This binder is a 92-residue minibinder, and its target is a bacterial CinA C-terminal domain-containing protein. Every structure here is a computer model, and every verdict on binding is inferred from such models; nothing has been measured at the bench.

Target sequence: MSLAEKAYAAFLNAGKTLATAESCTGGLLSSALTKLPGVSDIYLGGVVAYSNLAKERLLGVSPDTIKEKGAVSEEVAAQLATGVREKLSADVGVGITGIAGPSGGTDEKPVGLVYAGFTDGKQHIVREYRFEGTREEIRQATVDAVLTELAQLAKG

Starting binder sequence: RRESRAKMTIYESDGEYYVAFDISEYDPDTDEERPIGKLTFRFEDKEEQDLFLEFLDEQLSDEGGFSLDSLSFDDLEELASRYKEYYDELQQ

Modelled complex:
């Protein structure tokens, strides 16, 4: 089974719904899920919040948080997850923000740094990933890692 | 043999409360420690953060079976699952 099939099966078995917020992955996570026939049973949809303004306007991310911590931060990932979960009335929300490259990194926040926030409204978790590779490889690695985590969270 | 190690950090940011675990791997053959990743729990208020910390004290005891000196990501996922059950039971 693919990672997307495993996540779908876990959510279906748990009777839970999912909403996704993507930045650096640009819709690749949503695409991986929507390739699956029947995924609408658990997948409500997603938002591609690519700009800071989109994060603020569409998902309620705090402008002050973006200013103080940057758009690529644990805090913004958590707010993306909470925001999309609330906007779509899902059981689980996931929010992704990161630096896919090849430019845009710094010594402190290098290319390949990705945060993914996960929430079911009671528990709130942020994973920090540090991927290597090309822009395409980093984006795909992010999708794979997030699908893996979603399958685990749906079971628990 | 490589060893997992965790560093726990407790902090507040923008009116929210966090407990973060930085996971590293120690290689005794090279005497090097490399970061593997981080998992952070976020709480909306101090009381929930304190409840999680009390839960962790129990889990990190001899009877709980977890230790920061050997904590892995798999252990953190198990702790997250256990805390969710613990929290749900308190809501009943």
């Amino acid at each position: 089974m693919s990672l997307a099939e495993k996540a779908y099966a876990a959510f279906l078995n748990a009777g839970k719904t999912l909403a996704t917020a993507e930045s650096c992955t640009g819709g690749l996570l949503s695409s991986a899920l929507t390739k699956l026939p029947g995924v609408s049973d658990i997948y409500l949809g997603g938002v591609v919040a690519y700009s800071n303004l989109a994060k603020e306007r569409l998902l309620g991310v705090s402008p002050d948080t973006i200013k103080e911590k940057g758009a690529v931060s644990e805090e913004v990932a958590a707010q993306l997850a909470t925001g999309v979960r609330e906007k779509l009335s899902a059981d689980v929300g996931v929010g992704i923000t990161g630096i896919a490259g090849p430019s845009g990194g710094t010594d402190e926040k290098p290319v390949g740094l990705v945060y993914a926030g996960f929430t079911d409204g009671k528990q709130h978790i942020v994973r920090e990933y540090r991927f290597e590779g090309t822009r395409e490889e980093i984006r795909q690695a992010t999708v794979d890692a997030v699908l893996t985590e979603l399958a685990q969270l749906a079971k628990g | 043999r490589r060893e997992s190690r965790a560093k726990m950090t407790i902090y507040e940011s923008d009116g929210e409360y966090y407990v973060a675990f930085d996971i590293s791997e120690y290689d005794p053959d090279t005497d090097e420690e490399r970061p593997i990743g981080k998992l952070t729990f976020r709480f909306e208020d101090k009381e929930e953060q304190d409840l999680f910390l009390e839960f962790l004290d129990e889990q990190l005891s001899d009877e709980g079976g977890f230790s920061l000196d050997s904590l892995s990501f798999d252990d953190l996922e198990e702790l997250a699952s256990r805390y969710k059950e613990y929290y749900d039971e308190l809501q009943q």

The starting design docks in two main pieces. Its third strand, around Lys38 to Arg42, lines up beside the target strand that runs from His124 to Glu128, and the two backbones hydrogen-bond to each other. Lys38 also forms a salt bridge with the target's Glu74, a residue that Thr40 and the binder's Tyr11 hydrogen-bond to as well. The binder's second helix covers the other side of the site: Phe73 rests on the target's Arg127, Glu77 pairs with that same arginine, and Lys84 and Asp88 reach Asp120 and Lys122. Near the binder's first strand, Ser13 and Asp14 hydrogen-bond to the target's Lys69 and Thr65.

The first variant is T40H/E44G. Thr40, in the third strand, hydrogen-bonds to the target's Glu74 and packs against it, while Glu44, in the loop after the strand, only grazes His124. Under T40H/E44G, binding to the target is predicted to be far worse, so the starting design remains the best design so far. The model gives no trustworthy placement for the new side chains. One possible reason is the loss of threonine's small hydroxyl side chain beside Glu74, but the two substitutions are not separated.

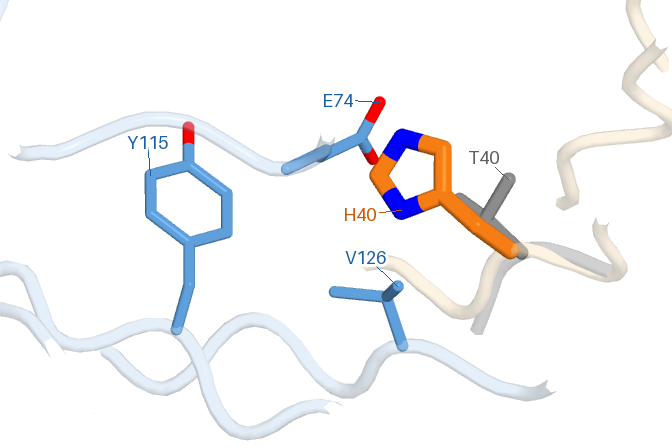
T40H laid onto the earlier design's pose, with the old side chain in gray, the new one in orange and the target's Glu74, Tyr115 and Val126 in blue. Dashes in these pictures mark polar contacts in a single prediction; the text follows the consensus of the predictions, so the two can differ.

Next comes K38W/A80Q. Lys38 holds the salt bridge to the target's Glu74 and lies against Glu128; Ala80, in the second helix, uses its backbone to hydrogen-bond to Gln123. Predicted binding after K38W/A80Q is far weaker, and the best design so far stands. No reliable docking emerges to show new contacts. Tryptophan carries no positive charge to offer Glu74, which probably hurts, though A80Q may contribute too.

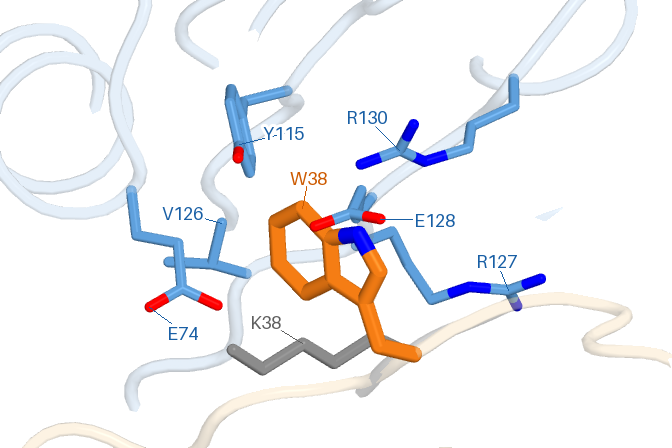
K38W laid onto the earlier design's pose, near the target's Glu74, Tyr115, Val126, Arg127, Glu128 and Arg130.

F73Q is a single substitution in the second helix, where Phe73 packs on the target's Arg127. The change is expected to render the binder far less sticky toward the target, and it is not kept. The modelled pose is too uncertain to read contacts from. Since nothing else changes, the loss belongs to this position, and the likely cause is that glutamine lacks phenylalanine's broad aromatic surface.

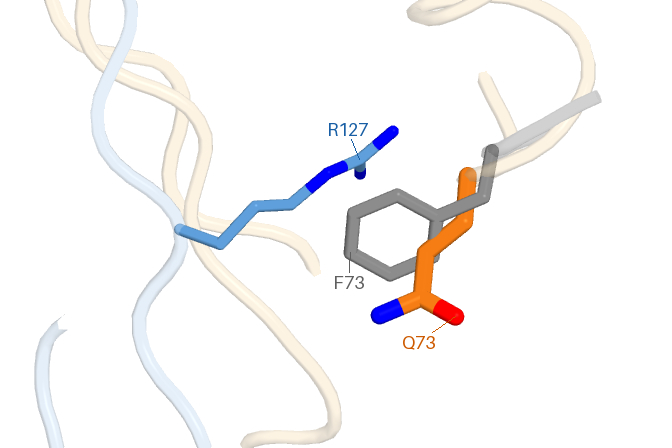
F73Q beside the target's Arg127.

E77S/A80E changes two neighbors on the same helix. Glu77 forms a salt bridge with the target's Arg127, although it also sits near the like-charged Glu149; Ala80 makes its backbone hydrogen bond to Gln123. The binder with E77S/A80E is predicted to be a weaker hit than the best design so far, which is kept. Again the model commits to no clear pose. Serine cannot replace the charge that pairs with Arg127, a plausible cost, but A80E could share the blame.

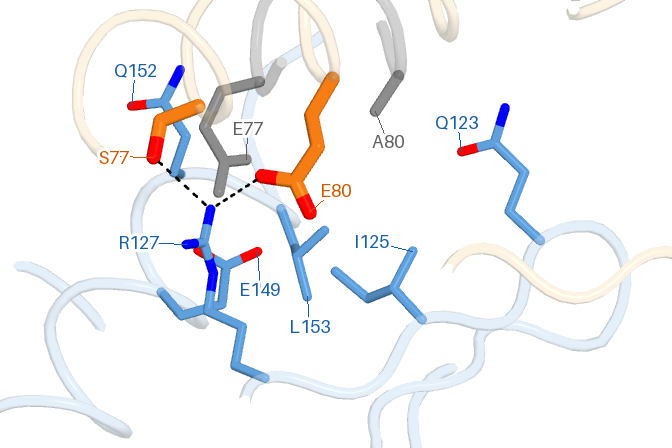
E77S and A80E near the target's Gln123, Ile125, Arg127, Glu149, Gln152 and Leu153.

F41S/R42H returns to the third strand. Phe41 packs on the target's Ile125, and Arg42 hydrogen-bonds to Thr82 and His124 while its backbone pairs with His124. Under F41S/R42H, binding to the target is predicted to be far worse, and neither substitution is carried forward. The interface cannot be modelled with confidence. Swapping a greasy ring for a small polar serine next to Ile125 is a likely contributor.

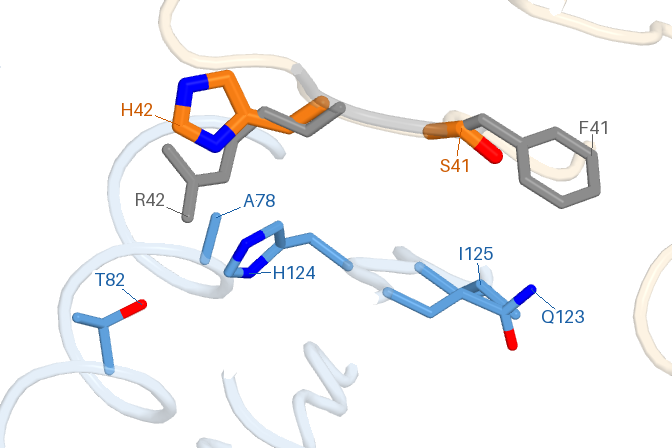
F41S and R42H laid onto the earlier design's pose, near the target's Ala78, Thr82, Gln123, His124 and Ile125.

R42I/D74E revisits Arg42, with its side-chain hydrogen bonds to the target's Thr82 and His124, and adds a change at Asp74, a helix residue with no steady contact. Predicted binding after R42I/D74E is stronger, so this variant becomes the best design so far. Ile42 keeps only the backbone pairing with His124, and Ser13 now packs on Glu75. Perhaps a greasy side chain suits this spot better than a charged one, but the contacts listed do not really explain the gain.

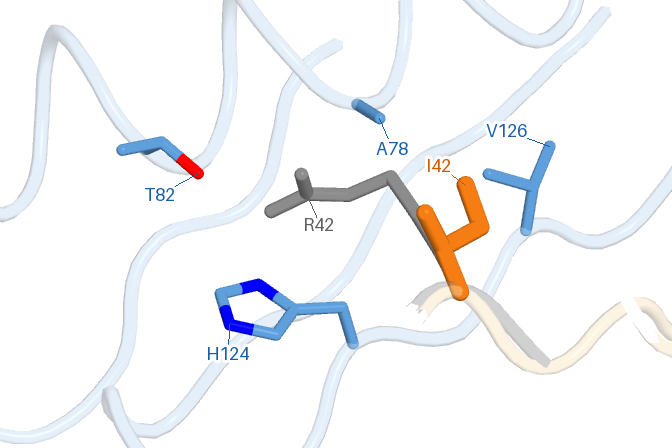
R42I near the target's Ala78, Thr82, His124 and Val126.

K38R swaps one positively charged residue for another at the position that pairs with the target's Glu74. It is predicted to render the binder no more or less sticky toward the target, and Lys38 stays. Arg38 keeps the salt bridge to Glu74, the backbone pairing with Glu128 and the packing there; only Ser13's packing on Glu75 goes. The shared charge probably accounts for the near tie.

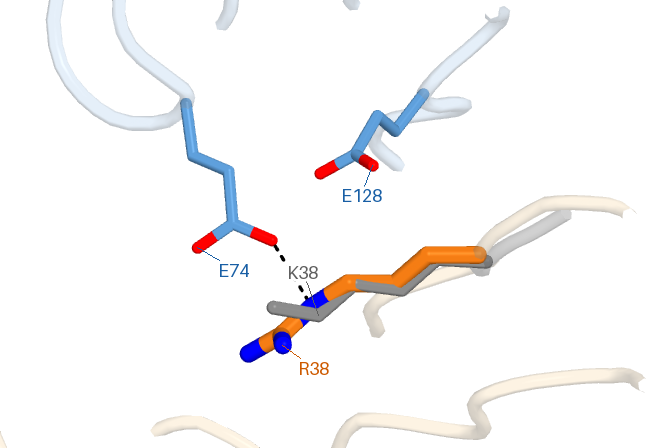
K38R beside the target's Glu74 and Glu128.

Y11N/I42N places asparagine at two positions. Tyr11, in the first strand, hydrogen-bonds to the target's Glu74, and Ile42 pairs through its backbone with His124. The binder with Y11N/I42N is predicted to be a far weaker hit than the best design so far, which remains in place. Asn11 has no steady contact, and the third strand slides along its partner: Asn42 now pairs with Lys122, Thr40 with His124 and Lys38 with Val126. Losing two bulky side chains may loosen the original alignment, though which one matters more is unknown.

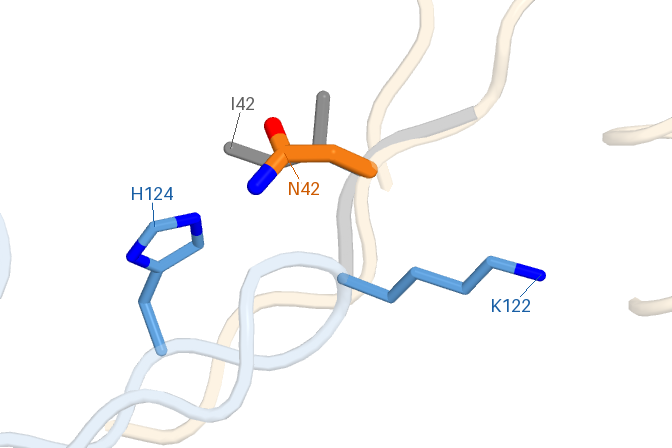
I42N near the target's Lys122 and His124, with the old binder laid onto the new pose.

S13L/E44T touches the edge of the interface. In the current best, Ser13 hydrogen-bonds to the target's Glu75 and packs on it, while Glu44 only brushes His124. Under S13L/E44T, binding to the target is predicted to be far worse, and the best design so far is unchanged. Leu13 still packs on Glu75 but cannot hydrogen-bond through its side chain, and Thr44 brushes His124 much as before. Greasy leucine is probably a poor match for a charged glutamate, yet the contacts alone hardly explain so large a drop.

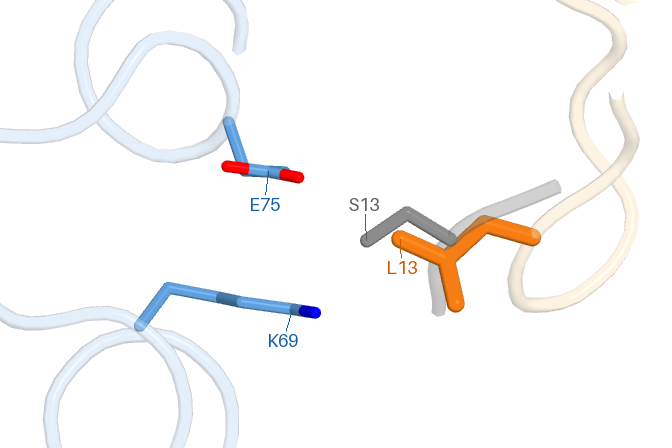
S13L near the target's Lys69 and Glu75.

K38L tests the third-strand lysine on its own, again where it bridges to the target's Glu74. Predicted binding after K38L is far weaker, and Lys38 is retained. No dependable pose comes out of the model. Leucine is greasy and uncharged, so the likely loss is the attraction to Glu74, and here no second substitution clouds the picture.

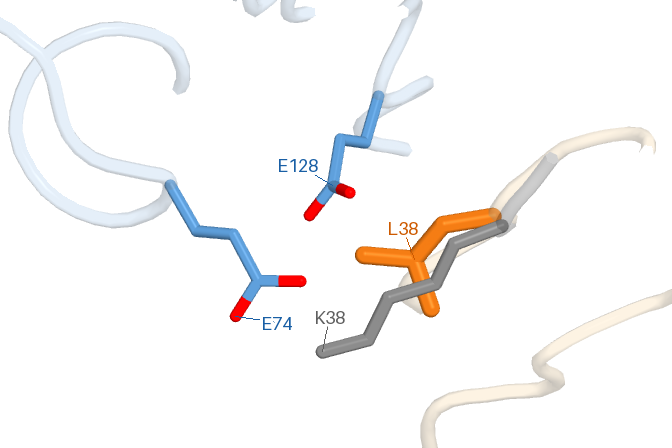
K38L laid onto the earlier design's pose, near the target's Glu74 and Glu128.

S81V sits in the second helix, where Ser81 just grazes the target's Gly156. It is predicted to render the binder stickier toward the target, and Val81 joins the best design so far. Val81 now packs on Gly156, and Asp14 gains a salt bridge with Lys69, even as Ser13 loses its contacts with Glu75. The larger, greasier side chain probably fills the contact better.

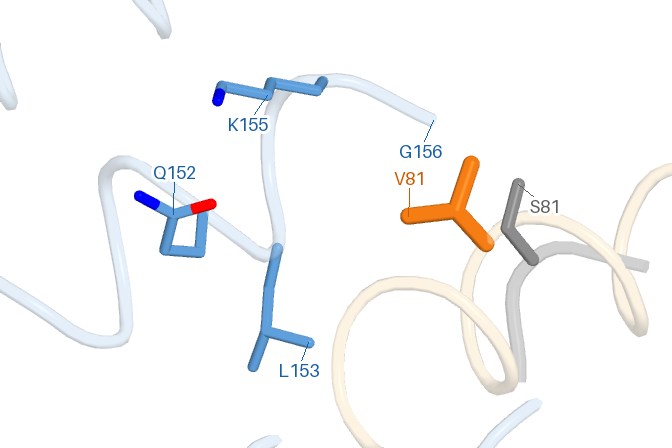
S81V near the target's Gln152, Leu153, Lys155 and Gly156.

I36T/L39Y changes two third-strand residues. Ile36 lightly touches the target's Arg130, and Leu39 packs on Ile125 and Arg127. The binder with I36T/L39Y is predicted to be a stronger hit than the best design so far and takes its place. Tyr39 keeps both packing contacts and adds a hydrogen bond to Glu149; Thr36 makes only light contact with Glu128 and Arg130. Tyrosine's mix of ring and hydroxyl is the likelier source of the gain, but the pair is not split.

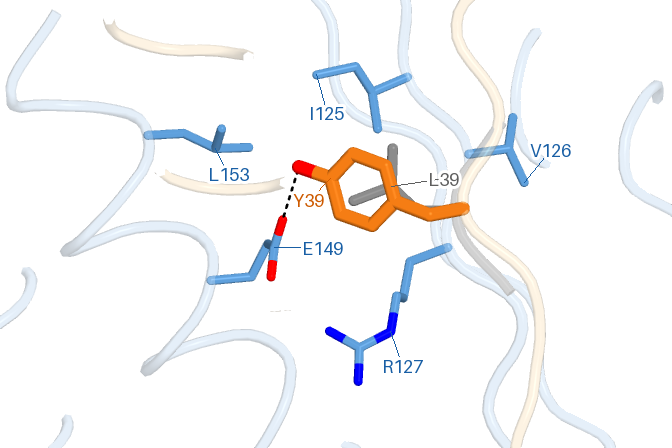
L39Y near the target's Ile125, Val126, Arg127, Glu149 and Leu153.

A80F/K84S returns to the second helix. Ala80 offers the target's Gln123 a backbone hydrogen bond and little else, while Lys84 hydrogen-bonds to the backbone of Leu153 but sits near the like-charged Lys16. Under A80F/K84S, binding to the target is predicted to be better, and both substitutions are carried forward. Phe80 keeps the backbone bond and packs on Gln123, Ile125 and Leu153; Ser84 hydrogen-bonds to Lys122 and to the backbone of Gly156. The added greasy surface probably helps, as may removing a charge near Lys16.

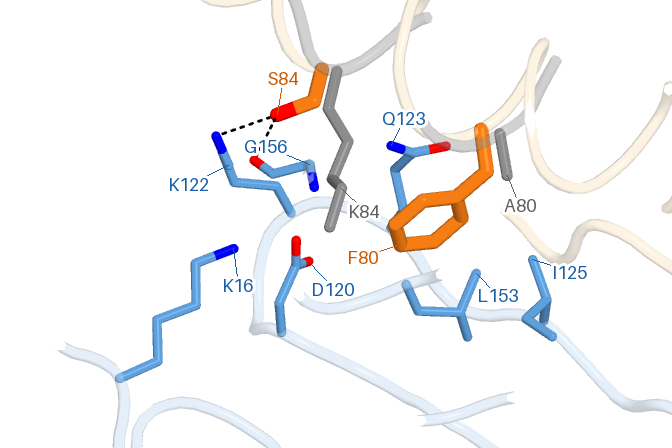
A80F and K84S near the target's Lys16, Asp120, Lys122, Gln123, Ile125, Leu153 and Gly156.

T40K/Y83H pairs the strand residue that hydrogen-bonds to the target's Glu74 with Tyr83, a helix residue packed on Gln123. Predicted binding after T40K/Y83H is far weaker, so both original residues stay. The model leaves the new contacts unresolved. A lysine near Glu74 looks favorable on charge alone, so charge does not explain this result, and either substitution could be responsible.

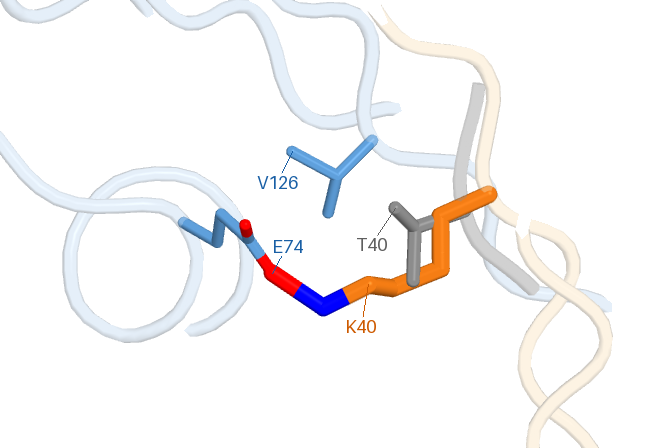
T40K near the target's Glu74 and Val126.

K38R/E48R combines the arginine swap opposite the target's Glu74 with a change at Glu48, a residue in the first helix that has no steady contact. It is predicted to render the binder no more or less sticky toward the target, and the best design so far is kept. Arg38 preserves every contact of Lys38, and Arg48 still touches nothing steadily, which fits the unchanged prediction.

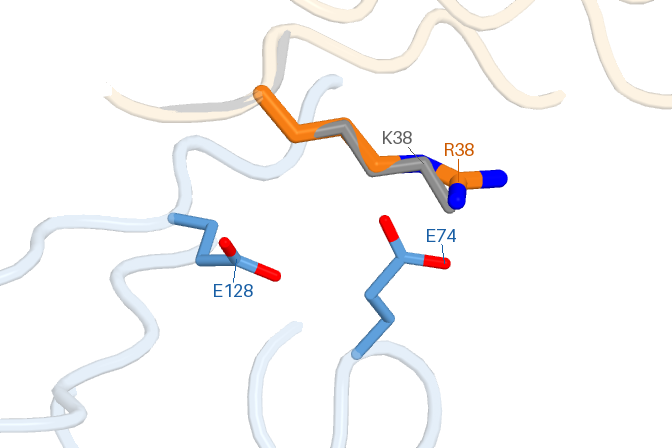
K38R beside the target's Glu74 and Glu128, in the K38R/E48R variant.

E77R/D88K reverses two charges on the second helix. Glu77 bridges to the target's Arg127 and packs on Glu149 and Gln152; Asp88 bridges to Lys122. The binder with E77R/D88K is predicted to be a far weaker hit than the best design so far, which stands. Arg77 finds a salt bridge with Glu149 but now crowds Arg127 with like charge, and Lys88 trades its salt bridge for a hydrogen bond to Gly156's backbone. Putting positive charge by a positively charged patch is the probable problem.

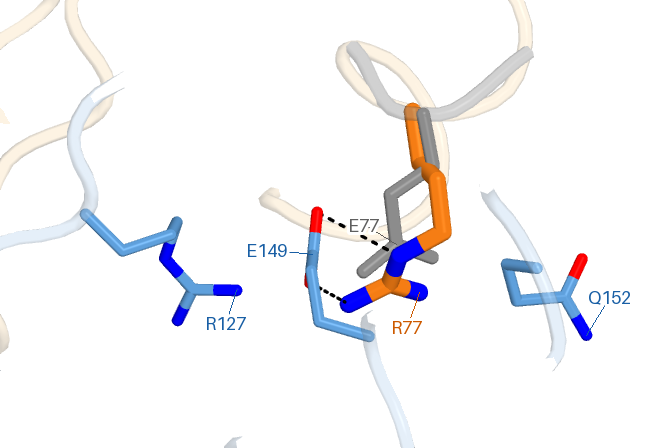
E77R near the target's Arg127, Glu149 and Gln152.

F73L/D88Q trims the aromatic residue on the target's Arg127 and neutralizes the aspartate that bridges to Lys122. Under F73L/D88Q, binding to the target is predicted to be far worse, and neither change is kept. Leu73 still packs on Arg127, but Gln88 merely grazes Gly156. The lost salt bridge and the smaller, non-aromatic side chain may both count, and this variant cannot divide the cost between them.

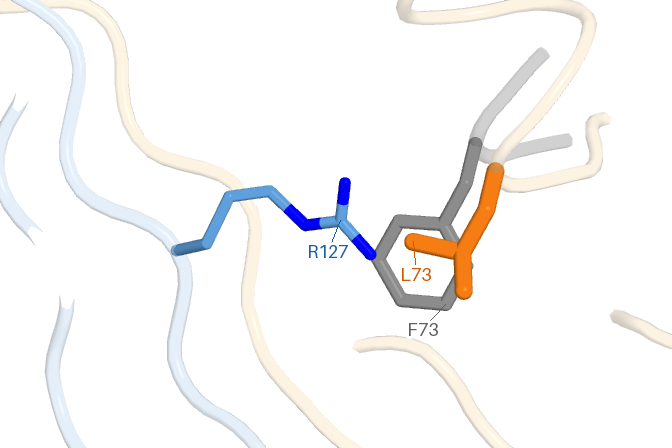
F73L beside the target's Arg127.

K38W/T40G alters both third-strand residues that contact the target's Glu74: Lys38 through its salt bridge, Thr40 through a hydrogen bond. Predicted binding after K38W/T40G is far weaker, and the best design so far holds its place. The strand slides again, so that Trp38 pairs with Val126 and Gly40 with His124. Trp38 also packs on Glu74, His124 and Val126, and Tyr39 swaps Arg127 for Gln123. These new contacts apparently do not make up for the lost charge pairing and original alignment.

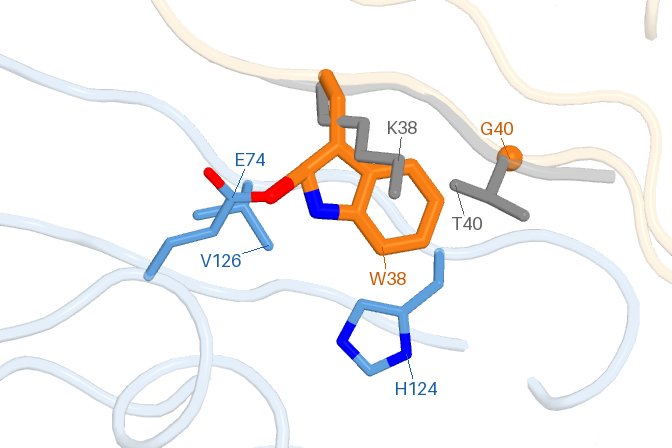
K38W and T40G near the target's Glu74, His124 and Val126, with the old binder laid onto the new pose.

The overall best is therefore the design carrying R42I/D74E, S81V, I36T/L39Y and A80F/K84S, predicted to bind far better than the starting design.

Final binder sequence: RRESRAKMTIYESDGEYYVAFDISEYDPDTDEERPTGKYTFIFEDKEEQDLFLEFLDEQLSDEGGFSLDSLSFEDLEELFVRYSEYYDELQQ

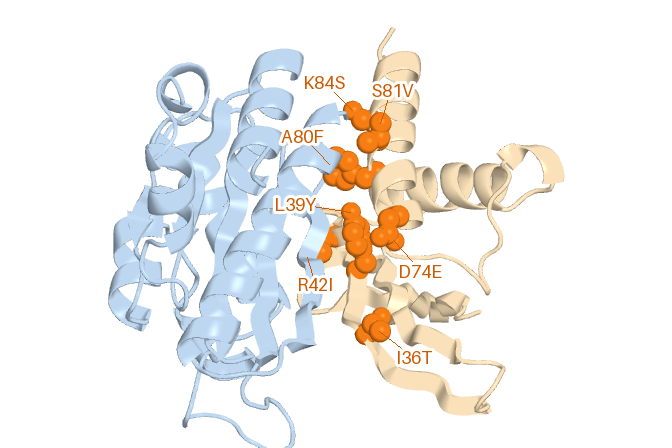
The whole final complex, with the target in pale blue, the binder in pale orange and the side chains that differ from the start as orange spheres.

What the predictions favor for this target is a well-aligned strand flanked by a helix that is greasy in the middle and negatively charged where it meets basic residues. On the strand, position 38 wants a positive charge for the target's Glu74: lysine and arginine look interchangeable, while leucine alone is costly. Threonine is the safest choice at 40, although every alternative there came with a second change. Tyrosine at 39 and isoleucine at 42 sit in improved variants, and phenylalanine at 41 is worth keeping against Ile125.

On the helix, position 73 favors phenylalanine over Arg127; glutamine fails there by itself, and leucine fails alongside another change. Valine at 81 helps on its own against Gly156. Phenylalanine at 80 appears to suit the surface around Ile125 and Leu153, with serine at 84 arriving in the same step. Acidic residues at 77 and 88 match Arg127 and Lys122, so it seems wise to avoid neutralizing or reversing them, even though those tests were all paired. Finally, beware of substitutions that let the strand slide: new contacts appear in the shifted poses, yet predicted binding still falls.